# Refining a nanobody against a PadR-family regulator

The target is a transcription regulator PadR N-terminal domain-containing protein from Enterococcaceae.

Target sequence: MKSNQLPLTETVFYLLIAFSEPIYGYLAIKKIEELSQREVRIAAGTMYGAIENFLKLDMLQQLSSNNERRKIYQTTKYGKQILEAEVLRMQHCINIFDSNNRGEKNEETI

Starting nanobody, numbered sequentially along the chain: EVQLVESGGGVVQPGGSLRLSCVASRILNDETQMAWYRQTPGNQRDWLATITEGDKTYYADSVKGRFTVSRDNAKNTVYLQMNSLRPEDTALYYCRDSGSPYWGQGTLVTVSS

Structure prediction before any mutation:
Amino acid sequence: MKSNQLPLTETVFYLLIAFSEPIYGYLAIKKIEELSQREVRIAAGTMYGAIENFLKLDMLQQLSSNNERRKIYQTTKYGKQILEAEVLRMQHCINIFDSNNRGEKNEETI
Amino acid sequence: EVQLVESGGGVVQPGGSLRLSCVASRILNDETQMAWYRQTPGNQRDWLATITEGDKTYYADSVKGRFTVSRDNAKNTVYLQMNSLRPEDTALYYCRDSGSPYWGQGTLVTVSS
């Protein structure tokens, strides 16, 4: 697992989740808006720039032919591994926060 | 927002066939992308099959050649035809509108002697 890919930006994180299934780019944007309760709205240009980078890094694969007007993409095994590593990184951050608050909570108990 | 109801699960012998149905609460059309997943206890949902614009289909390697996704937009229904079933196909099966984060309750498929 290459550590220089982490941490993921919010945009990269949601895009890799959205492409966990084969999906058109415009549907991925809609899926992310729904998953994030409209907190994350990705412009089409930003998404297609990220897709180009994902393809270069072997984090995403194109399933449709180049002749098709609408392209369909899916997160690769490597891209899924990166996503899972980010989830583990975030869980560690949560655990650290909980440990710090638990210590403060114990000090309040007399 | 799409509500989805899966049905057609049951118990079948190895080598058998089942057809699952997924009825959608909204009108489906040729632009709708629908997918099937399955889940075993303690595991994440695995993508199986997708039907896209113009009825183009994609399959996971584990089911390619055995499973066929199709749809009938007049009935707002997506189907998964499962042939040559194996014990490892035992799972809870879900359909999904790929533009939506929502999951239905699923339909249980058990492949056993």

All structures and effects described here come from computational prediction, and no binding was measured.

## 1. E31D+G54N

This candidate is predicted to strengthen binding. In CDR1, Glu31 only grazes target Tyr26, whereas the shorter Asp31 forms a salt bridge with target Arg70. Asn54 in CDR2 brushes target Tyr24, where glycine made no lasting contact. Nanobody Glu53 also gains a hydrogen bond to Tyr24, and nanobody Tyr58 settles against target Pro22. Either substitution could be responsible, and both enter the parent sequence, the design on which the next candidate is built.

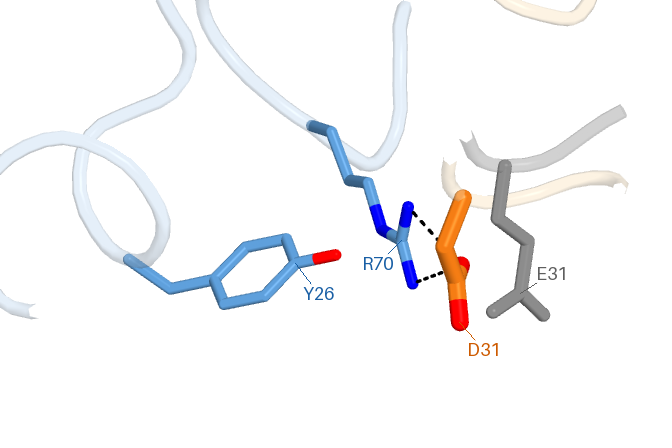
E31D with target Tyr26 and Arg70, showing the old side chain in gray, the new one in orange and target residues in blue. Throughout, dashed lines are the polar contacts of just the one model drawn; some don't hold up in repeat predictions, and the text doesn't count them.

## 2. K56P

Predicted binding is reduced by K56P. Lys56 in CDR2 lies against Glu68 in a target loop and pairs with its negative charge. Proline has neither the charge nor the reach, and its rigid ring may also disturb CDR2, since nanobody Glu53 loses its hydrogen bond to target Tyr24. Lys56 stays.

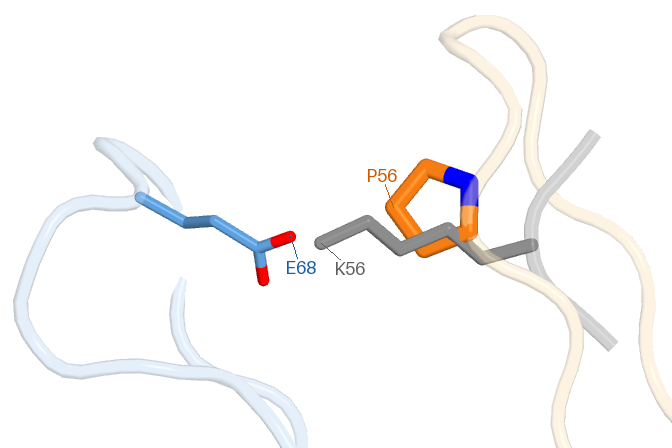
K56P beside target Glu68.

## 3. Y58T

Y58T is predicted to weaken binding sharply. The ring of Tyr58 in CDR2 covers a nonpolar patch formed by target Pro22, Leu63 and Ile72. With threonine, the nanobody can no longer be placed reliably on the target, probably because so short a side chain cannot span that patch. The parent sequence keeps its tyrosine.

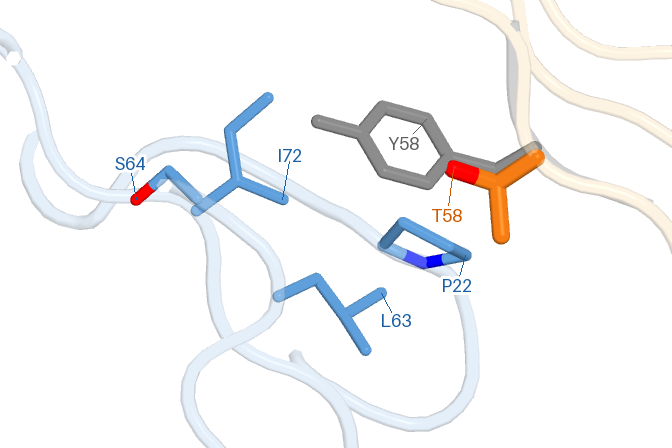
Y58T laid onto the parent's pose, with target Pro22, Leu63, Ser64 and Ile72.

## 4. T52E+E53Y+N54F+Y58W

Together, these CDR2 substitutions reduce predicted binding. Trp58 covers the same patch as tyrosine, and Glu52 gains a hydrogen bond and closer contact with target Tyr24. However, Tyr53 gives up the glutamate's hold on Tyr24, and Phe54 merely skims target Arg70. The loss at position 53 may contribute, but its effect is not isolated. None is kept.

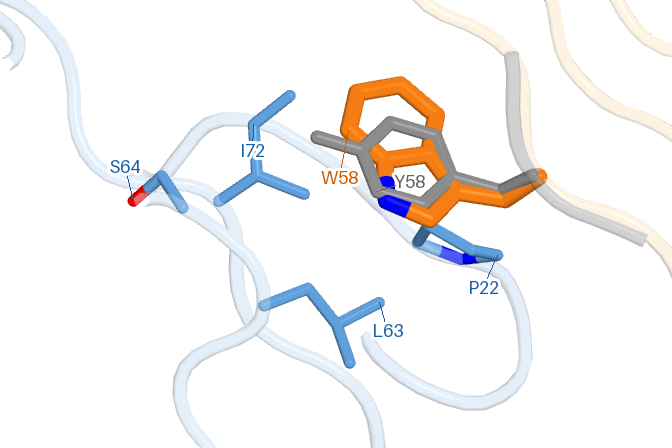
Y58W against target Pro22, Leu63, Ser64 and Ile72.

## 5. T52S+Y58G

Predicted binding falls steeply with this pair, and no dependable pose emerges. Nanobody Thr52 has only slight contact with target Tyr24 and Ile72, while glycine at 58 removes the entire ring from the nonpolar patch. Given the result for Y58T alone, the missing ring is the likelier cause. The candidate is discarded.

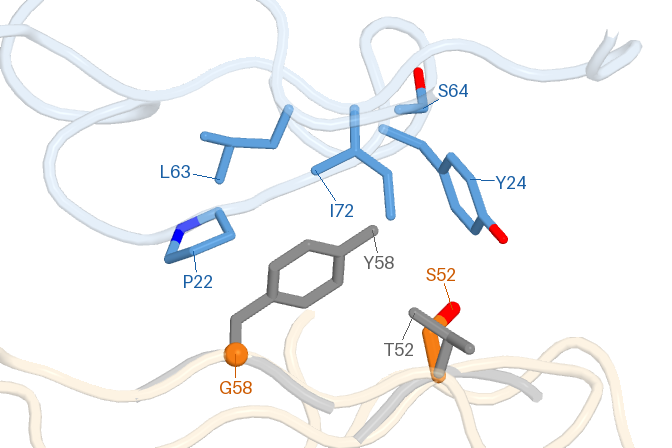
Y58G and T52S laid onto the parent's pose, with target Pro22, Tyr24, Leu63, Ser64 and Ile72.

## 6. E53A+S98N

Predicted binding is essentially unchanged. Ala53 hydrogen-bonds to target Tyr24 through the backbone, in place of the glutamate's bond and packing. In CDR3, Asn98 loses the serine's hydrogen bond to target Glu21 and its contact with Ile23. Meanwhile, nanobody Arg96 gains a salt bridge with target Glu34 and no longer sits near the like-charged Lys31. Gains and losses may cancel, and the parent sequence stands.

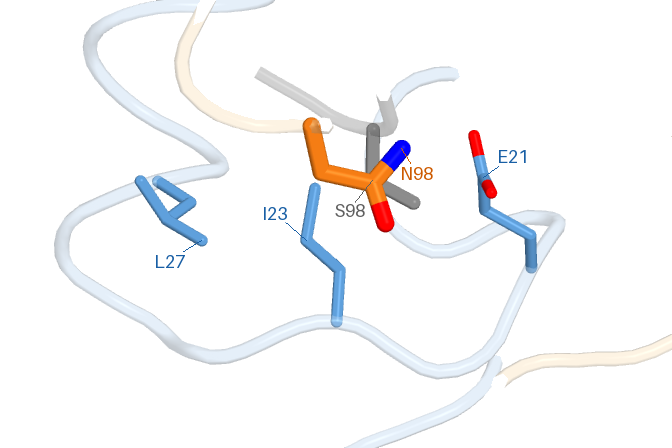
S98N near target Glu21, Ile23 and Leu27.

## 7. E53I+Y58M

This candidate is predicted to weaken binding and is set aside. Ile53 still rests on target Tyr24, but its hydrocarbon side chain cannot hydrogen-bond. Met58 reaches target Pro22, Leu63 and Ile72, although a flexible chain may fit them less snugly than a flat ring. Either difference could matter.

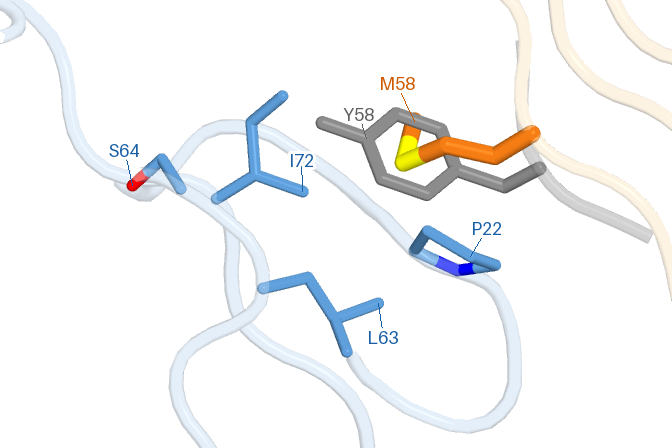
Y58M against target Pro22, Leu63, Ser64 and Ile72.

## 8. D30S+D31V+Y58E+G99S

A large drop in predicted binding follows these substitutions, and the pose becomes uncertain. Nanobody Asp30 and Gly99 have only marginal contacts to lose. Val31, however, cannot keep the aspartate's salt bridge with target Arg70, and Glu58 would bring a charge to the nonpolar patch. Both are plausible liabilities, and nothing is carried forward.

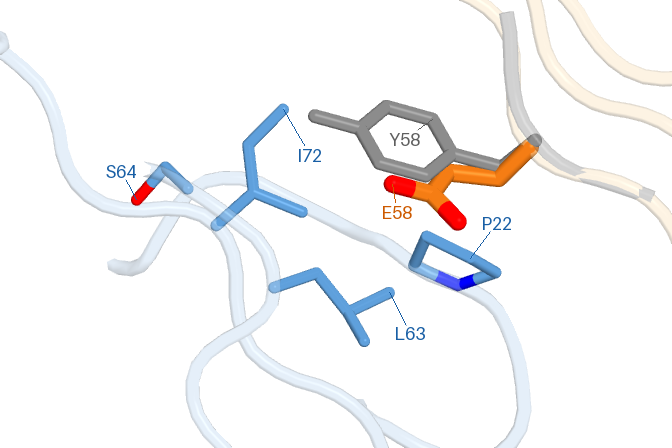
Y58E laid onto the parent's pose, with target Pro22, Leu63, Ser64 and Ile72.

## 9. G99P

Predicted binding is improved by G99P. Gly99 in CDR3 hovers by the target helix bearing Leu27, Lys30, Lys31 and Glu34. Proline presses against the two lysines, whose long side chains offer nonpolar surface beneath their charged tips. Its ring may also stiffen CDR3 in a useful shape. Pro99 joins the parent sequence.

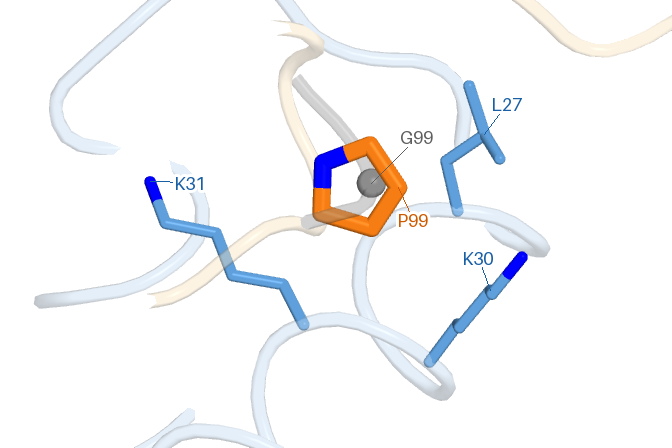
G99P beside target Leu27, Lys30 and Lys31.

## 10. D30Y

D30Y makes no appreciable difference to predicted binding. Asp30 in CDR1 is only fleetingly near target Arg70, and tyrosine finds no stable partner. An aromatic ring seems to add little when it has no surface to cover. Asp30 remains.

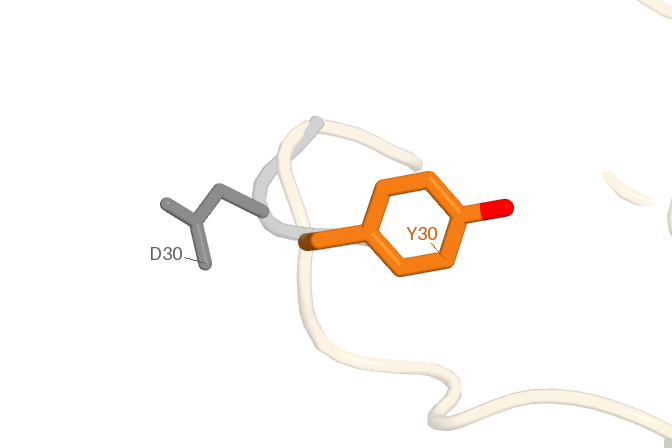
D30Y, with no target residue close enough to be drawn.

## 11. T52I+P101T

The pair is predicted to weaken binding and is dropped. Ile52 keeps the threonine's contact with target Tyr24 and adds Ile72. In CDR3, Thr101 keeps the proline's contact with target Glu34 and adds Leu35. These contacts do not explain the result, and show that touching more of the target is no guarantee of a better prediction.

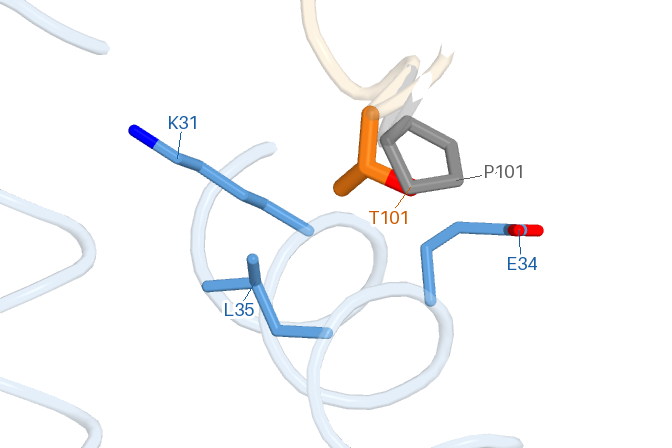
P101T beside target Lys31, Glu34 and Leu35.

## 12. L28F+D30K+E53D+P101V

This combination is predicted to strengthen binding. In CDR1, position 28 stays clear of the target, while the new Lys30 makes a backbone hydrogen bond to target Tyr26. Asp53 preserves the hydrogen bond to target Tyr24 and the salt bridge with Arg70 that glutamate makes in the parent's model. Val101 extends the proline's contact with target Glu34 to Leu35, a natural partner for a nonpolar side chain. The credit cannot be divided, and all four pass into the parent sequence.

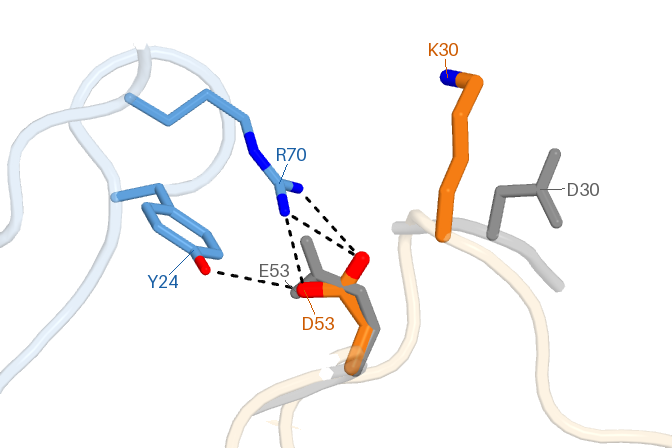
E53D and D30K with target Tyr24 and Arg70.

## 13. D31E+A35I+S98A+V101L

Predicted binding is greatly reduced. Several contacts look favorable: nanobody Glu31 pairs with target Lys30, Ile35 leans on target Glu21, and Leu101 adds target Lys31. But Ala98 lacks the serine hydroxyl that bonds to Glu21, framework Trp47 loses its contact with Glu21, and nanobody Tyr58 slips off target Pro22. Extra bulk and a missing hydrogen bond may unsettle the fit around this target loop. The parent sequence is retained.

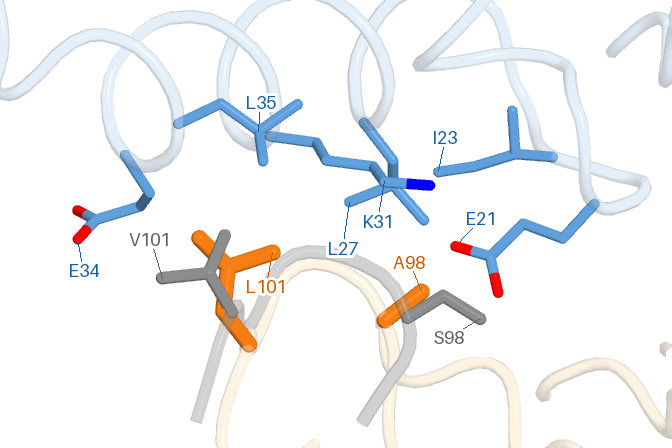
V101L and S98A with target Glu21, Ile23, Leu27, Lys31, Glu34 and Leu35.

## 14. Q33V+T52Q+D53Q+Y58I

These substitutions are predicted to weaken binding severely, leaving no trustworthy pose. Gln33 in CDR1 hydrogen-bonds to the backbone of target Pro22 and Tyr24, which a valine side chain cannot do. Gln52 adds bulk beside Tyr24, Gln53 lacks the charge that pairs with target Arg70, and Ile58 removes the ring from the nonpolar patch. With so much disturbed, no single cause can be assigned. None is adopted.

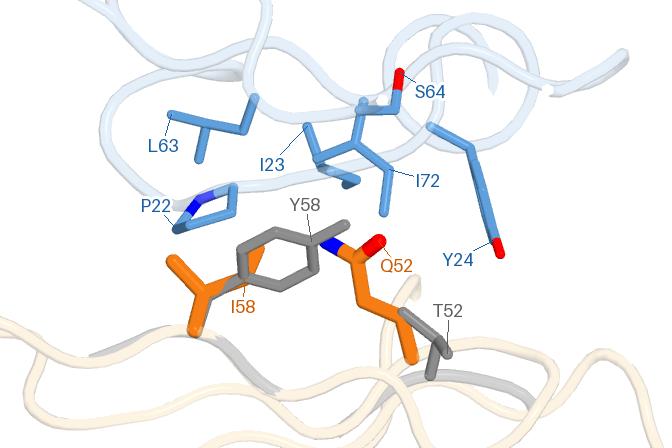
Y58I and T52Q laid onto the parent's pose, with target Pro22, Ile23, Tyr24, Leu63, Ser64 and Ile72.

## 15. D31G+N54L+S98H+P99V

Here predicted binding drops markedly. Gly31 loses an already faint contact, while Leu54 and Val99 touch much what their predecessors did. The bulkier His98 rests on target Leu27, abandoning the serine's contacts with Glu21 and Ile23. Nanobody Lys30 and Asp53 also lose their hydrogen bonds to target Tyr26 and Tyr24, which suggests a wider shift in fit. The candidate goes no further.

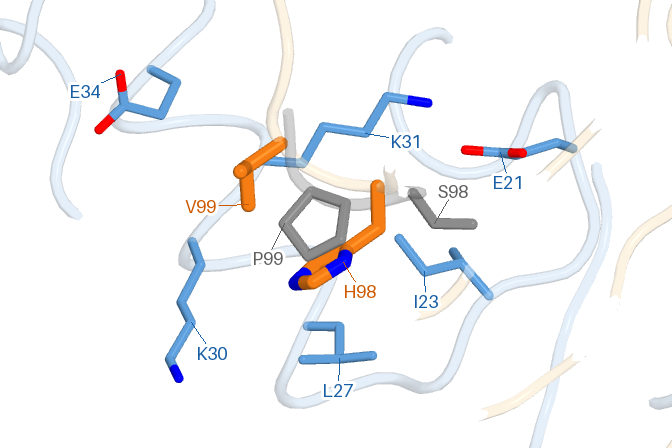
S98H and P99V with target Glu21, Ile23, Leu27, Lys30, Lys31 and Glu34.

## 16. Q33R+P99A

Predicted binding is much reduced by this pair. Arg33 still lies on target Tyr24 and Leu27, but loses the glutamine's hydrogen bonds to the target backbone, perhaps because it is too long. Ala99 gives up the proline's contact with target Lys30. Nanobody Lys30, Thr52 and Ser98 lose contacts too, so the disturbance spans all three CDRs. Neither substitution is kept.

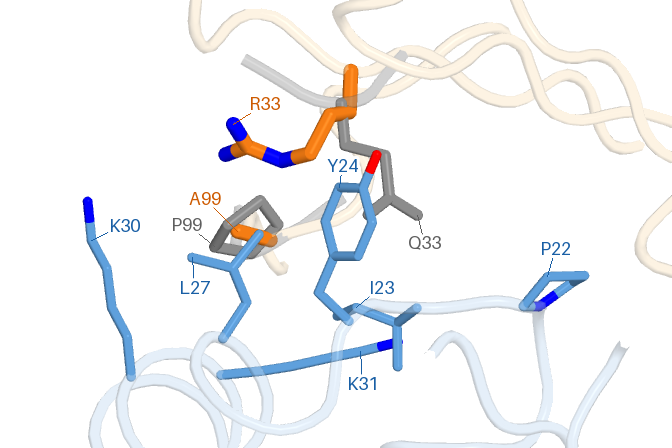
Q33R and P99A with target Pro22, Ile23, Tyr24, Leu27, Lys30 and Lys31.

## 17. D53A+Y58H+R96G+S98A

The candidate is predicted to weaken binding substantially. Ala53 has a backbone hydrogen bond to target Tyr24 but no salt bridge with Arg70, and the smaller ring of His58 misses target Ile72. Gly96 and Ala98 remove the salt bridge and hydrogen bond that CDR3 makes with target Glu21. Nanobody Lys30 also loses its bond to target Tyr26. The losses probably add up, and the parent sequence is unaltered.

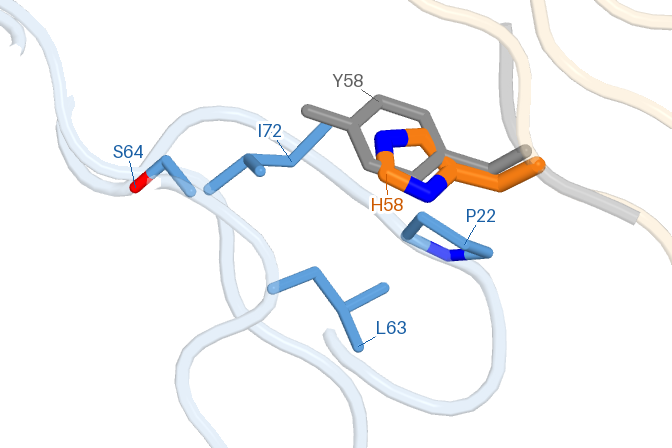
Y58H against target Pro22, Leu63, Ser64 and Ile72.

## 18. T52I+D53G

With T52I+D53G, predicted binding is reduced. Ile52 again adds contact with target Ile72, but Gly53 lets go of both Tyr24 and Arg70. Nanobody Asp31 takes over the salt bridge with Arg70 and Thr50 meets target Pro22, while nanobody Lys30 loses its bond to target Tyr26. The new contacts apparently do not compensate, and the pair is left behind.

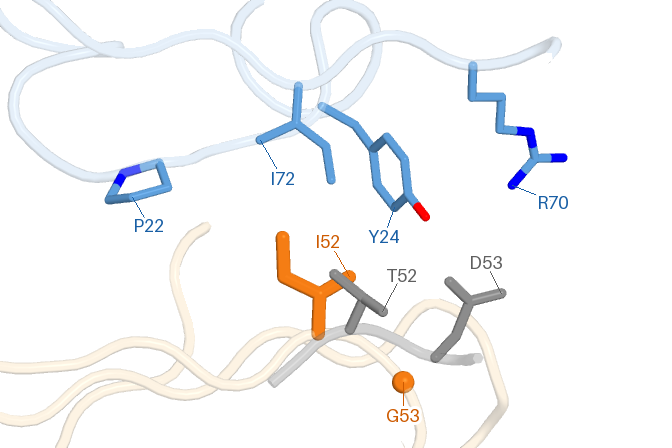
T52I and D53G with target Pro22, Tyr24, Arg70 and Ile72.

## 19. Q33N+R96Y

Predicted binding is improved. The shorter Asn33 keeps the hydrogen bond to the backbone of target Pro22 and the contact with Ile23, though it gives up Tyr24 and Leu27. Arg96 in CDR3 pairs with target Glu21 but sits close to the positive Lys31. Neutral Tyr96 lies against both, plausibly trading a salt bridge for packing and relief from repulsion.

Nanobody Asp31, Thr50 and Ser98 gain contact with target Leu27, Pro22 and Glu21, respectively. Asp53 loses its hydrogen bond to target Tyr24, and Ser98 leaves Ile23. Neither substitution is tested alone, and both are kept.

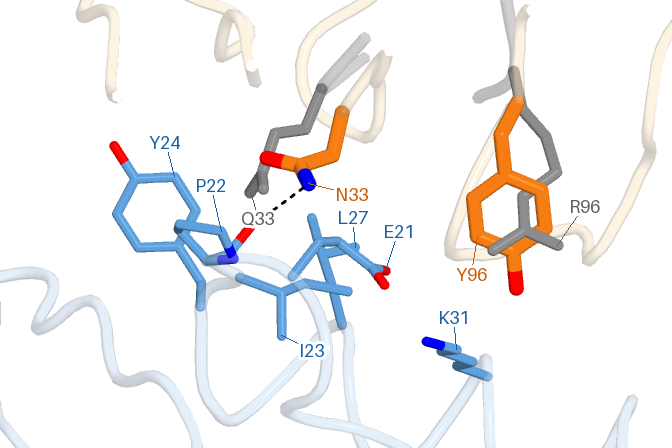
Q33N and R96Y with target Glu21, Pro22, Ile23, Tyr24, Leu27 and Lys31.

## The resulting design

Candidate 19 is the best overall, with a confidently modelled interface and far stronger predicted binding than the starting nanobody. It carries L28F+D30K+E31D+Q33N+E53D+G54N+R96Y+G99P+P101V.

Final sequence: EVQLVESGGGVVQPGGSLRLSCVASRIFNKDTNMAWYRQTPGNQRDWLATITDNDKTYYADSVKGRFTVSRDNAKNTVYLQMNSLRPEDTALYYCYDSPSVYWGQGTLVTVSS

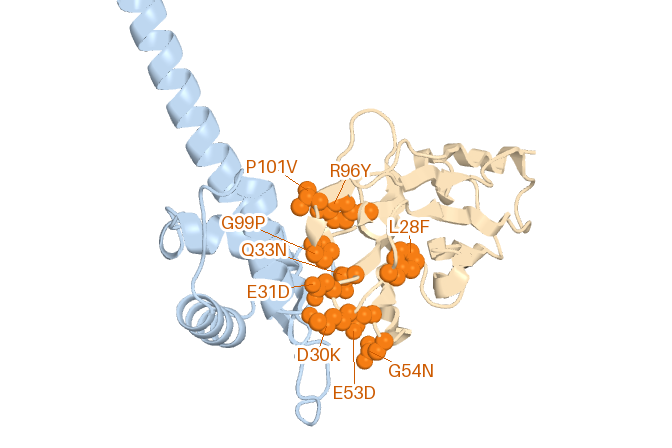
The final complex, with the target in pale blue, the nanobody in pale orange and side chains that differ from the start as orange spheres.

## What this target wants from a binder

The predictions favor a large side chain at nanobody position 58, over target Pro22, Leu63 and Ile72. Tyrosine has the best support. Tryptophan and methionine preserve the contacts, but appear only in candidates with reduced predicted binding.

Along the target loop from Glu21 to Tyr24, the favored design supplies well-placed hydrogen bonds: nanobody Asn33 to the Pro22 backbone, Asn54 to Tyr24, and Ser98 and framework Tyr37 to Glu21. Nanobody Ala35, Trp47, Thr50 and Thr52 pack around them. Complementary charges flank this region, with nanobody Asp53 meeting target Arg70 and Lys56 meeting Glu68.

Against the target helix, the predictions favor uncharged CDR3 side chains: Tyr96 by Lys31, Pro99 by Leu27 in the final model, and Val101 by Lys31, Glu34 and Leu35. In CDR1, Asp31 rests on target Leu27, and the backbone bond from nanobody Lys30 to target Tyr26 may not require lysine itself.

The clearest things to avoid are a small residue at nanobody position 58 and proline at 56. Valine or arginine at 33, isoleucine at 52, and alanine or histidine at 98 also accompany weaker predicted binding, though only in combination with other substitutions.